# Mutating a minibinder against a TfoX N-terminal domain-containing protein

The target is a TfoX N-terminal domain-containing protein from Actinomycetes.

Target sequence: MTPEQTVIVQRIRTLLADEPELREVSMFGGRSIMVNGKMVVSVRKSGTLLVRVNTDQLEEYLERPEATKALMGSGREMAPGWIEIAADALSEGGPLSFWVGAAMDYNRFVARGKP

Starting minibinder sequence: HLSLEELYHERFEEFVLEFWELYEKSGGSKKEAFEKYEKIVRKRFKGRDEKALDEFLSVLKEMIQ

Predicted complex (target, then binder):
Amino acid sequence: MTPEQTVIVQRIRTLLADEPELREVSMFGGRSIMVNGKMVVSVRKSGTLLVRVNTDQLEEYLERPEATKALMGSGREMAPGWIEIAADALSEGGPLSFWVGAAMDYNRFVARGKP
Amino acid sequence: HLSLEELYHERFEEFVLEFWELYEKSGGSKKEAFEKYEKIVRKRFKGRDEKALDEFLSVLKEMIQ
């Protein structure tokens, strides 16, 4: 990990400190945070944050200036619900907590399908 | 010697492009392309860390579908 990735990952660990099944893996071109066996966010090598969100709110999330549809391989769009957050928005005082929360909302929604 | 986890991390873009090539050959069917890709990858890395392979394929499937 780069020093910048390490700082962002540490902030994410703090935000998710209460999650019992948190795992980290470096396998998908970044440092990925897994909860309940699913990726919540990934801090990419480029310095951006990849987040997975509820598609019902996708239009609202994409209205934010830091958010764009995530791309993967030669400019191809990822599946709906994958958003990329600009690196310059991940500074201290930026919306990191909001995006981690949005990603956890999706993760918890999927997990509720199995009480 | 790189573990499969390290290999998929370092060459992630290369493996993703390999998938998109299969997608084009499958007439734009993501489901068919992923089924073919999974078979290729499982045969290529047979006998190596299958947990890492399972996780890579599971996450890739969610990213494309």

All structures and effects on binding here are a prediction model's estimates, presumably sensible but never measured.

## Round 1: F56L and L60A

Together, the binder mutations F56L and L60A are predicted to diminish binding sharply. In the starting design, our first baseline, both residues sit on helix 3, with F56 against target M27 and F28 and L60 against target M72. With both side chains trimmed, the binder cannot be placed reliably. Lost hydrophobic surface is a likely cause, though neither mutation can be singled out.

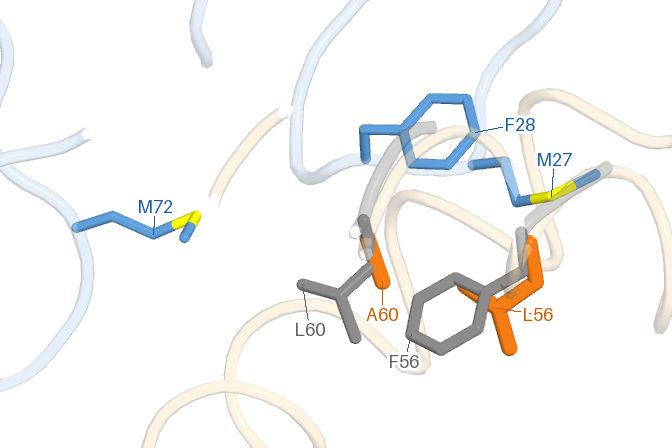
F56L and L60A overlaid on the earlier pose, with old side chains in gray, new ones in orange, and target M27, F28 and M72 in blue. Each close-up shows one of several predicted models, with close polar atoms joined by dashes; only those that persist from model to model count as bonds in the text.

## Round 2: L60K and E62I

Pairing L60K with E62I is predicted to diminish binding greatly. The first puts a charge where leucine met target M72. The second removes the carboxylate that formed salt bridges with target K38 and R52. No trustworthy pose emerges, and either chemical mismatch could be responsible.

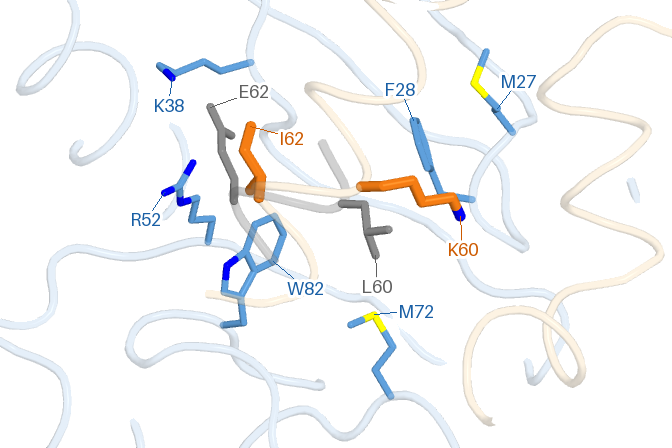
L60K and E62I overlaid on the earlier pose, near target K38, R52, M72 and W82.

## Round 3: E55V

E55V is predicted to boost binding. This helix 3 position gives up a salt bridge with target R23 and instead rests against target M27 and F28, suggesting that covering those greasy side chains is worth more than the ion pair. Elsewhere, binder W20 trades its hydrogen bond to the backbone of target M72 for packing on that residue, binder I64 joins it there, and binder L17 leaves target G73 and S74. E55V enters the baseline.

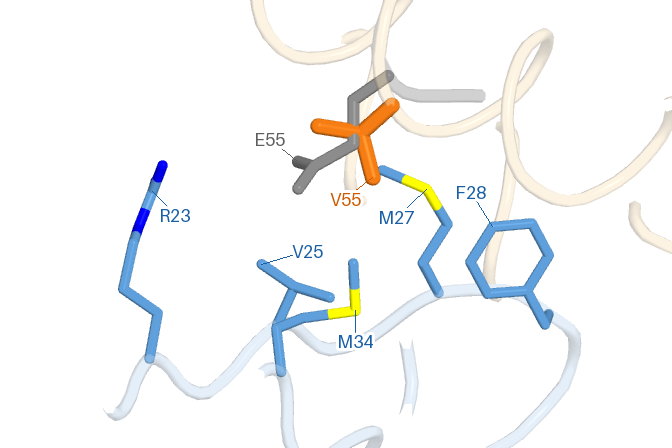
E55V with target R23, M27 and F28.

## Round 4: E5R and F12V

On helix 1, E5R with F12V is predicted to diminish binding. Binder E5 lay against target V25 and M27 and hydrogen-bonded to the backbone of target S26, whereas arginine only grazes target V25 and S26. Valine at position 12 still reaches target F28, as phenylalanine did, but binder V55 loses its contact there. Either mutation could loosen the hold on this loop, and neither is kept.

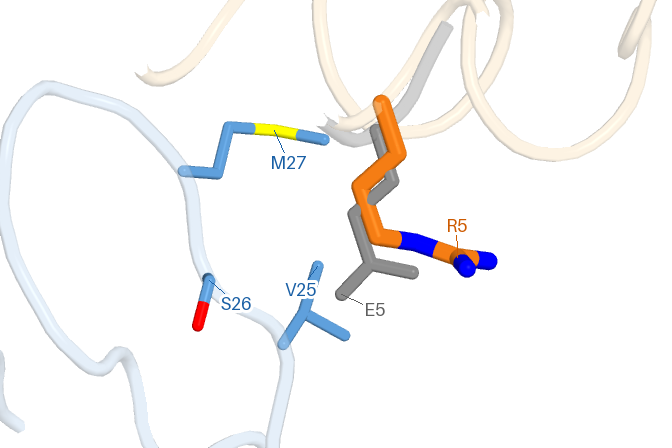
E5R with target V25, S26 and M27.

## Round 5: H9L and I64E

The combination of H9L and I64E is expected to diminish binding severely. Binder H9 nestled among target S26, G29, G30 and K45, with a hydrogen bond to the G30 backbone that a leucine side chain cannot make. I64E meanwhile puts a charge where isoleucine touched target M72. Both are plausible liabilities, but there is no dependable pose to inspect.

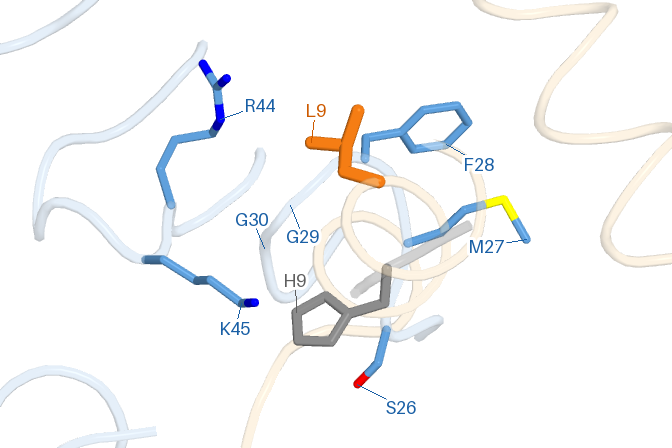
H9L overlaid on the earlier pose, beside target S26 through G30 and K45.

## Round 6: I64T and Q65S

At the binder's C-terminus, I64T and Q65S are predicted to diminish binding. Threonine still touches target M72, and serine, like glutamine before it, only brushes target A79. Binder L17 and W20 even regain contacts around target M72 and G73. The contacts offer no clear explanation, although threonine may be a poorer partner for methionine. The baseline stands.

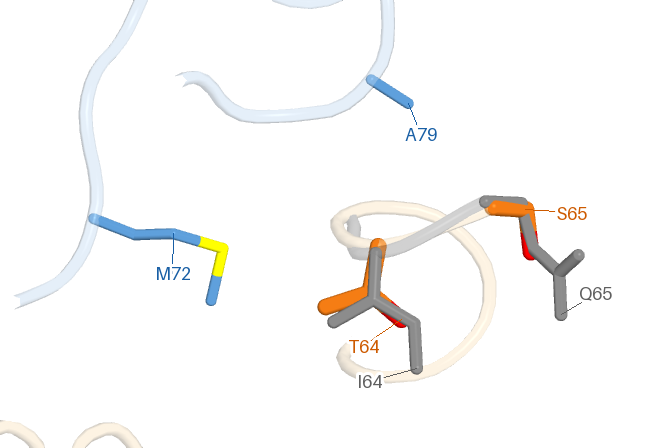
I64T and Q65S with target M72 and A79.

## Round 7: F12I and Q65M

Introducing F12I alongside Q65M is predicted to diminish binding by a wide margin. In the baseline, binder F12 leans on target F28, while binder Q65 hardly reaches target A79. The variant's placement is too uncertain to read new contacts. Losing the aromatic ring is the more obvious suspect, as F12V also belonged to an unfavorable pair, but neither round isolates it.

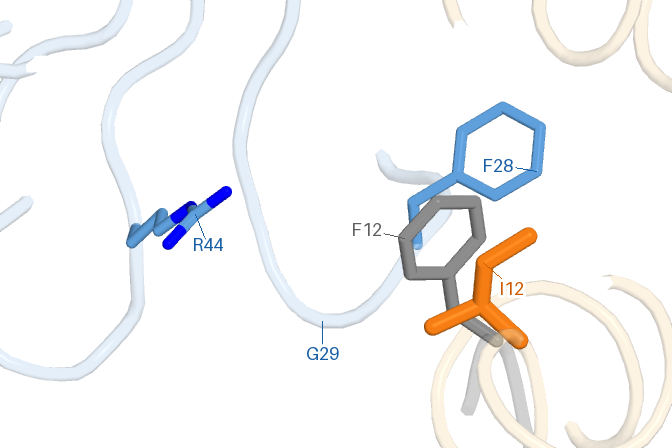
F12I with target F28, G29 and R44.

## Round 8: V16Q

V16Q, on helix 1, is predicted to diminish binding. Glutamine keeps valine's contact with target M72 and adds both packing and a backbone hydrogen bond at target G73, while binder V55 slips off target F28. The new bond may not repay the cost of stripping water from an amide beside a methionine. Valine stays.

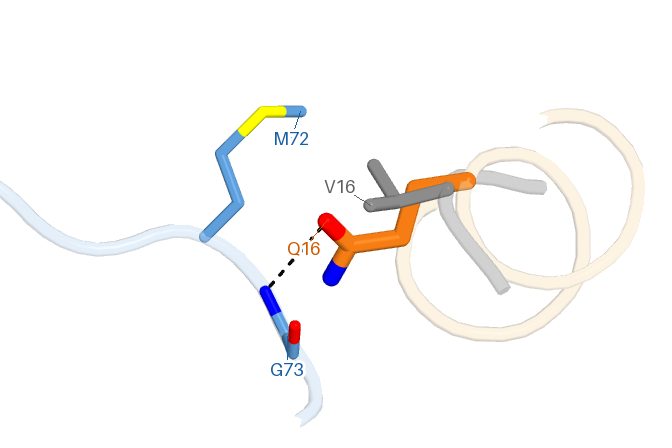
V16Q with target M72 and G73.

## Round 9: V55D

V55D is predicted to diminish binding strongly. Aspartate restores the salt bridge with target R23 and still touches target M27, but loses target F28. Binder V59 and E62 gain some packing, yet binder E5 loses its packing on target V25 and M27, and binder H9 its hydrogen bond to target G30. Both acids tried at position 55 pair with target R23 and both trail valine, which argues for a nonpolar side chain here.

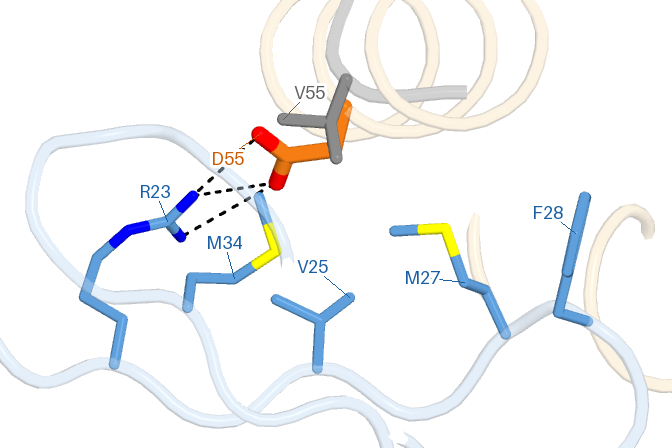
V55D with target R23, M27 and F28.

## Round 10: E5A

By itself, E5A is expected to diminish binding. Alanine only skims target S26 and M27, giving up glutamate's packing and its hydrogen bond to the S26 backbone. Binder V55 also loses target M27. Since the long arginine of round 4 did not keep these contacts either, the carboxylate probably matters as well as reach, and E5 is retained.

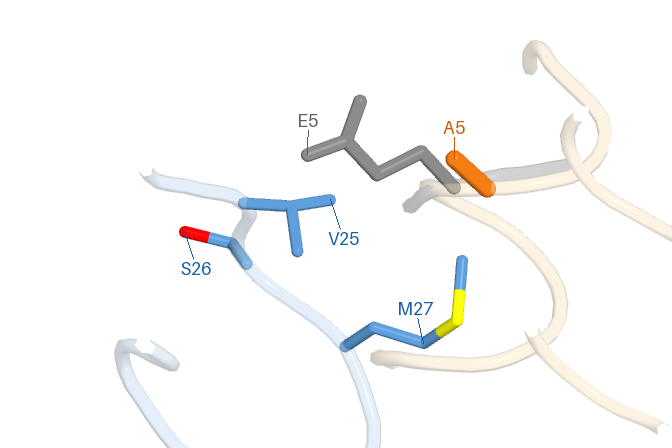
E5A with target V25, S26 and M27.

## Round 11: Y8F

Removing a hydroxyl from helix 1 with Y8F is predicted to boost binding. The ring stays against target M27, although a backbone-to-backbone hydrogen bond with target F28 disappears. Next door, binder H9 gains hydrogen bonds to the backbone of target M27 and G29, and farther along, binder W20 regains its bond to target M72. The benefit may therefore be indirect, through better seating of the helix. Y8F joins E55V in the baseline.

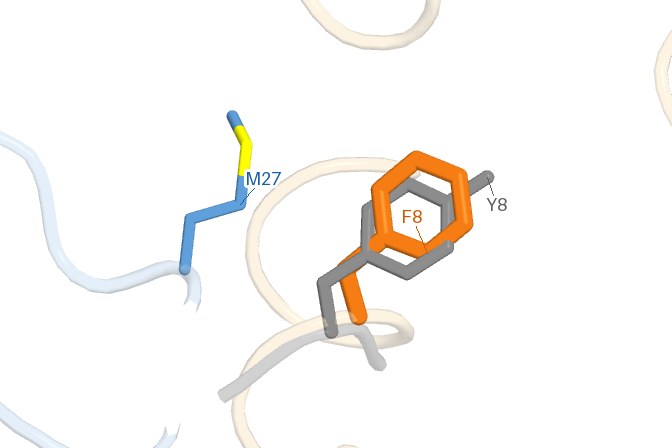
Y8F with target M27.

## Round 12: M63I

M63I is predicted to diminish binding. From helix 3, the methionine reaches among target M39, M72, M78 and W82. Isoleucine keeps target M72 and M78 and the backbone hydrogen bond with target A79, but misses M39 and W82, presumably because it is shorter and branched. Helix 1 gains contacts with target M72 and R44 while losing hydrogen bonds to target S26 and G30. Methionine remains.

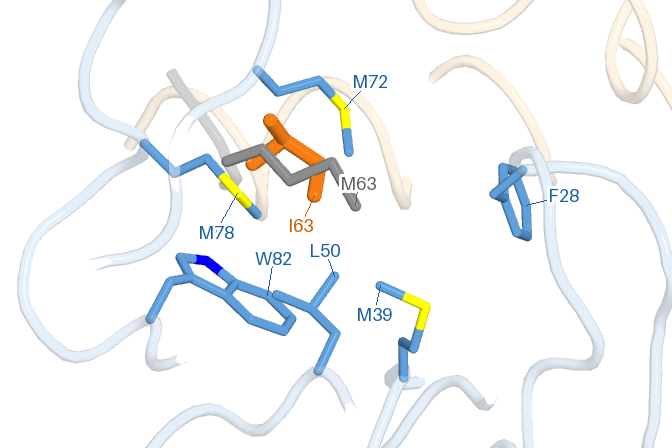
M63I with target M39, M72, M78 and W82.

## Round 13: A52E

With A52E, predicted binding is essentially unchanged. Glutamate lies against target M27, which alanine scarcely reached from helix 3, while binder W20 loses its packing on target G73. Position 52 seems peripheral enough to tolerate a charge, but the mutation is not carried forward.

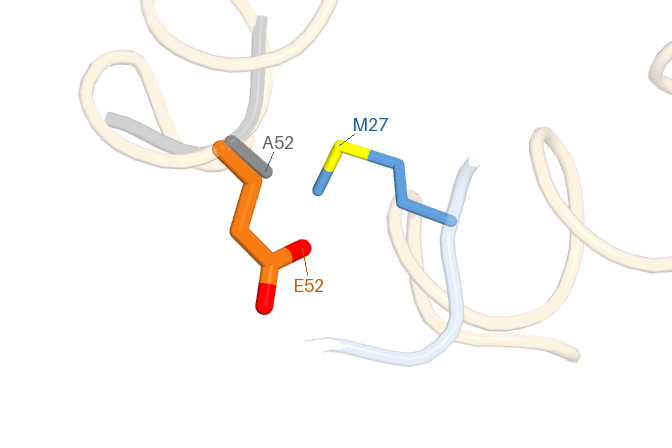
A52E with target M27.

## Round 14: H9F

H9F is predicted to diminish binding substantially. Phenylalanine still fits against target S26, G29, G30 and K45, but makes none of histidine's hydrogen bonds to the backbone of target M27, G29 and G30. Binder F56 and M63 also lose target M27 and M39, respectively, and a new salt bridge from binder E10 to target K45 evidently does not compensate. This loop appears to need a polar partner.

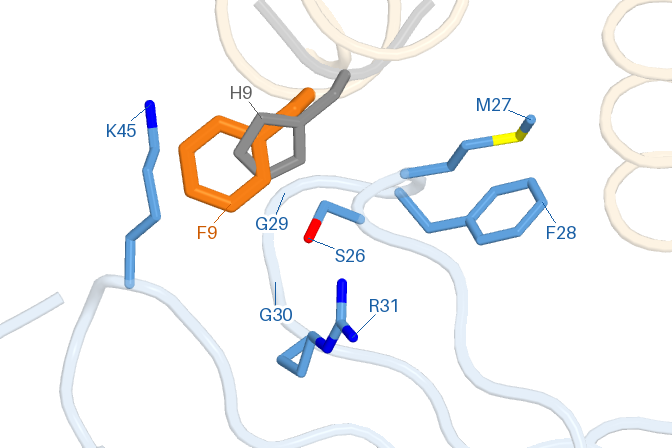
H9F with target S26 through G30 and K45.

## Round 15: H9D and E62D

Made together, H9D and E62D are predicted to boost binding. Binder D9 hydrogen-bonds to the backbone of target M27, F28, G29 and G30 and forms a salt bridge with target K45. A compact carboxylate is well suited to a loop offering backbone NH groups beside a lysine. The shorter D62 loses target R52 but keeps the salt bridge with target K38 and its backbone hydrogen bond to target W82. The contacts point to D9 as the source of the gain, though neither mutation is tested alone. Both enter the baseline.

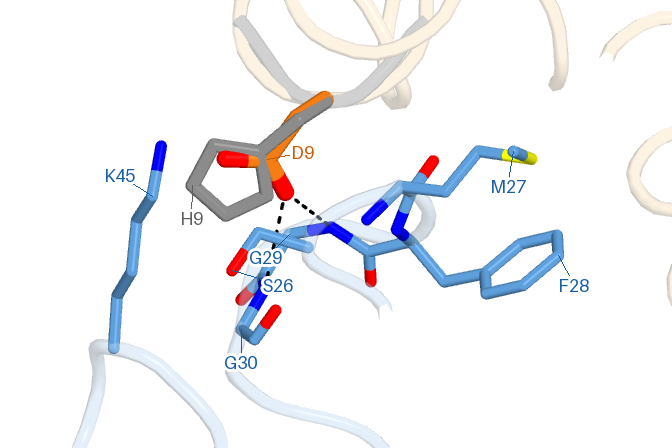
H9D with target S26 through G30 and K45.

## Round 16: F8I

F8I is expected to diminish binding. Isoleucine touches target M27 just as phenylalanine does, while binder E5 gains target V25 and binder W20 loses target G73. These shifts explain little. A flat ring may simply cover methionine better than a branched chain does, and F8 stays.

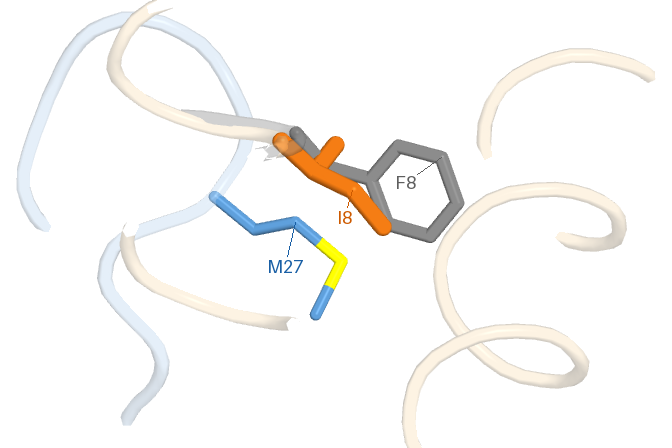
F8I with target M27.

## Round 17: E24W and F56L

E24W combined with F56L is predicted to diminish binding heavily. Tryptophan cannot reproduce binder E24's salt bridge with target R76, and leucine removes the ring that lay on target M27 and F28. The binder finds no convincing pose. This echoes round 1 and casts suspicion on F56L, though it has a partner mutation both times.

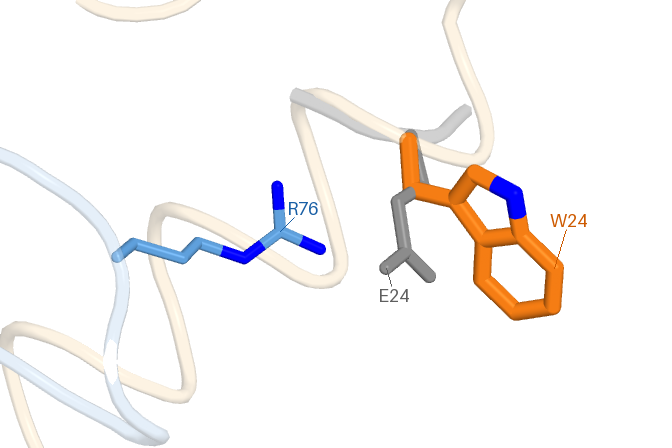
E24W overlaid on the earlier pose, beside target R76.

## The resulting design and what the predictions favor

The best design is the baseline set in round 15. It carries Y8F, H9D, E55V and E62D, which together are predicted to boost binding greatly over the start, with a confidently modelled interface.

Final sequence: HLSLEELFDERFEEFVLEFWELYEKSGGSKKEAFEKYEKIVRKRFKGRDEKALDVFLSVLKDMIQ

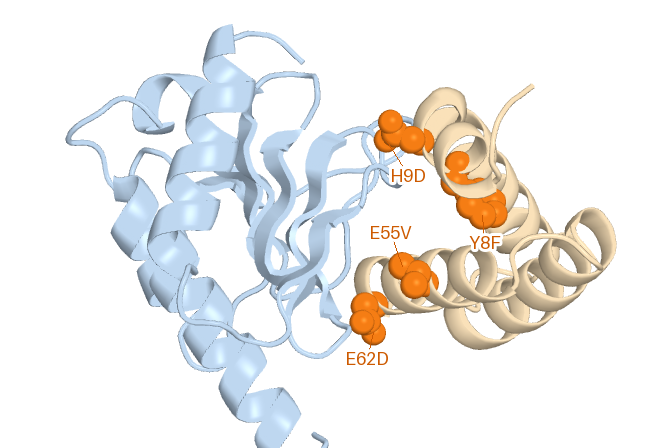
The whole final complex, with the target in pale blue, the binder in pale orange and side chains that differ from the start as orange spheres.

The predictions favor a binder that meets the target's S26 to G30 loop in two ways. The loop's backbone wants hydrogen-bonding partners, supplied by glutamate at binder position 5 and aspartate at 9, which also pairs with target K45. Its M27 and F28 side chains want nonpolar cover, supplied by phenylalanines at binder positions 8, 12 and 56 and valines at 55 and 59. The evidence is direct for 8 and 55, comes from paired mutations for 12 and 56, and rests on contacts alone for 59.

Around target M72, the favored side chains are again hydrophobic: binder V16, W20 and I64, with a long, flexible M63 reaching target M39 and W82. Acids at binder positions 24 and 62 pair with target R76 and K38, though their separate worth is untested.

The predictions argue against a nonpolar residue at binder position 9, an acid at 55, a polar amide at 16, and shorter side chains at 5 and 63 or loss of the ring at 8. An added salt bridge or hydrogen bond does not appear to pay when it puts a polar group against the target's hydrophobic surface.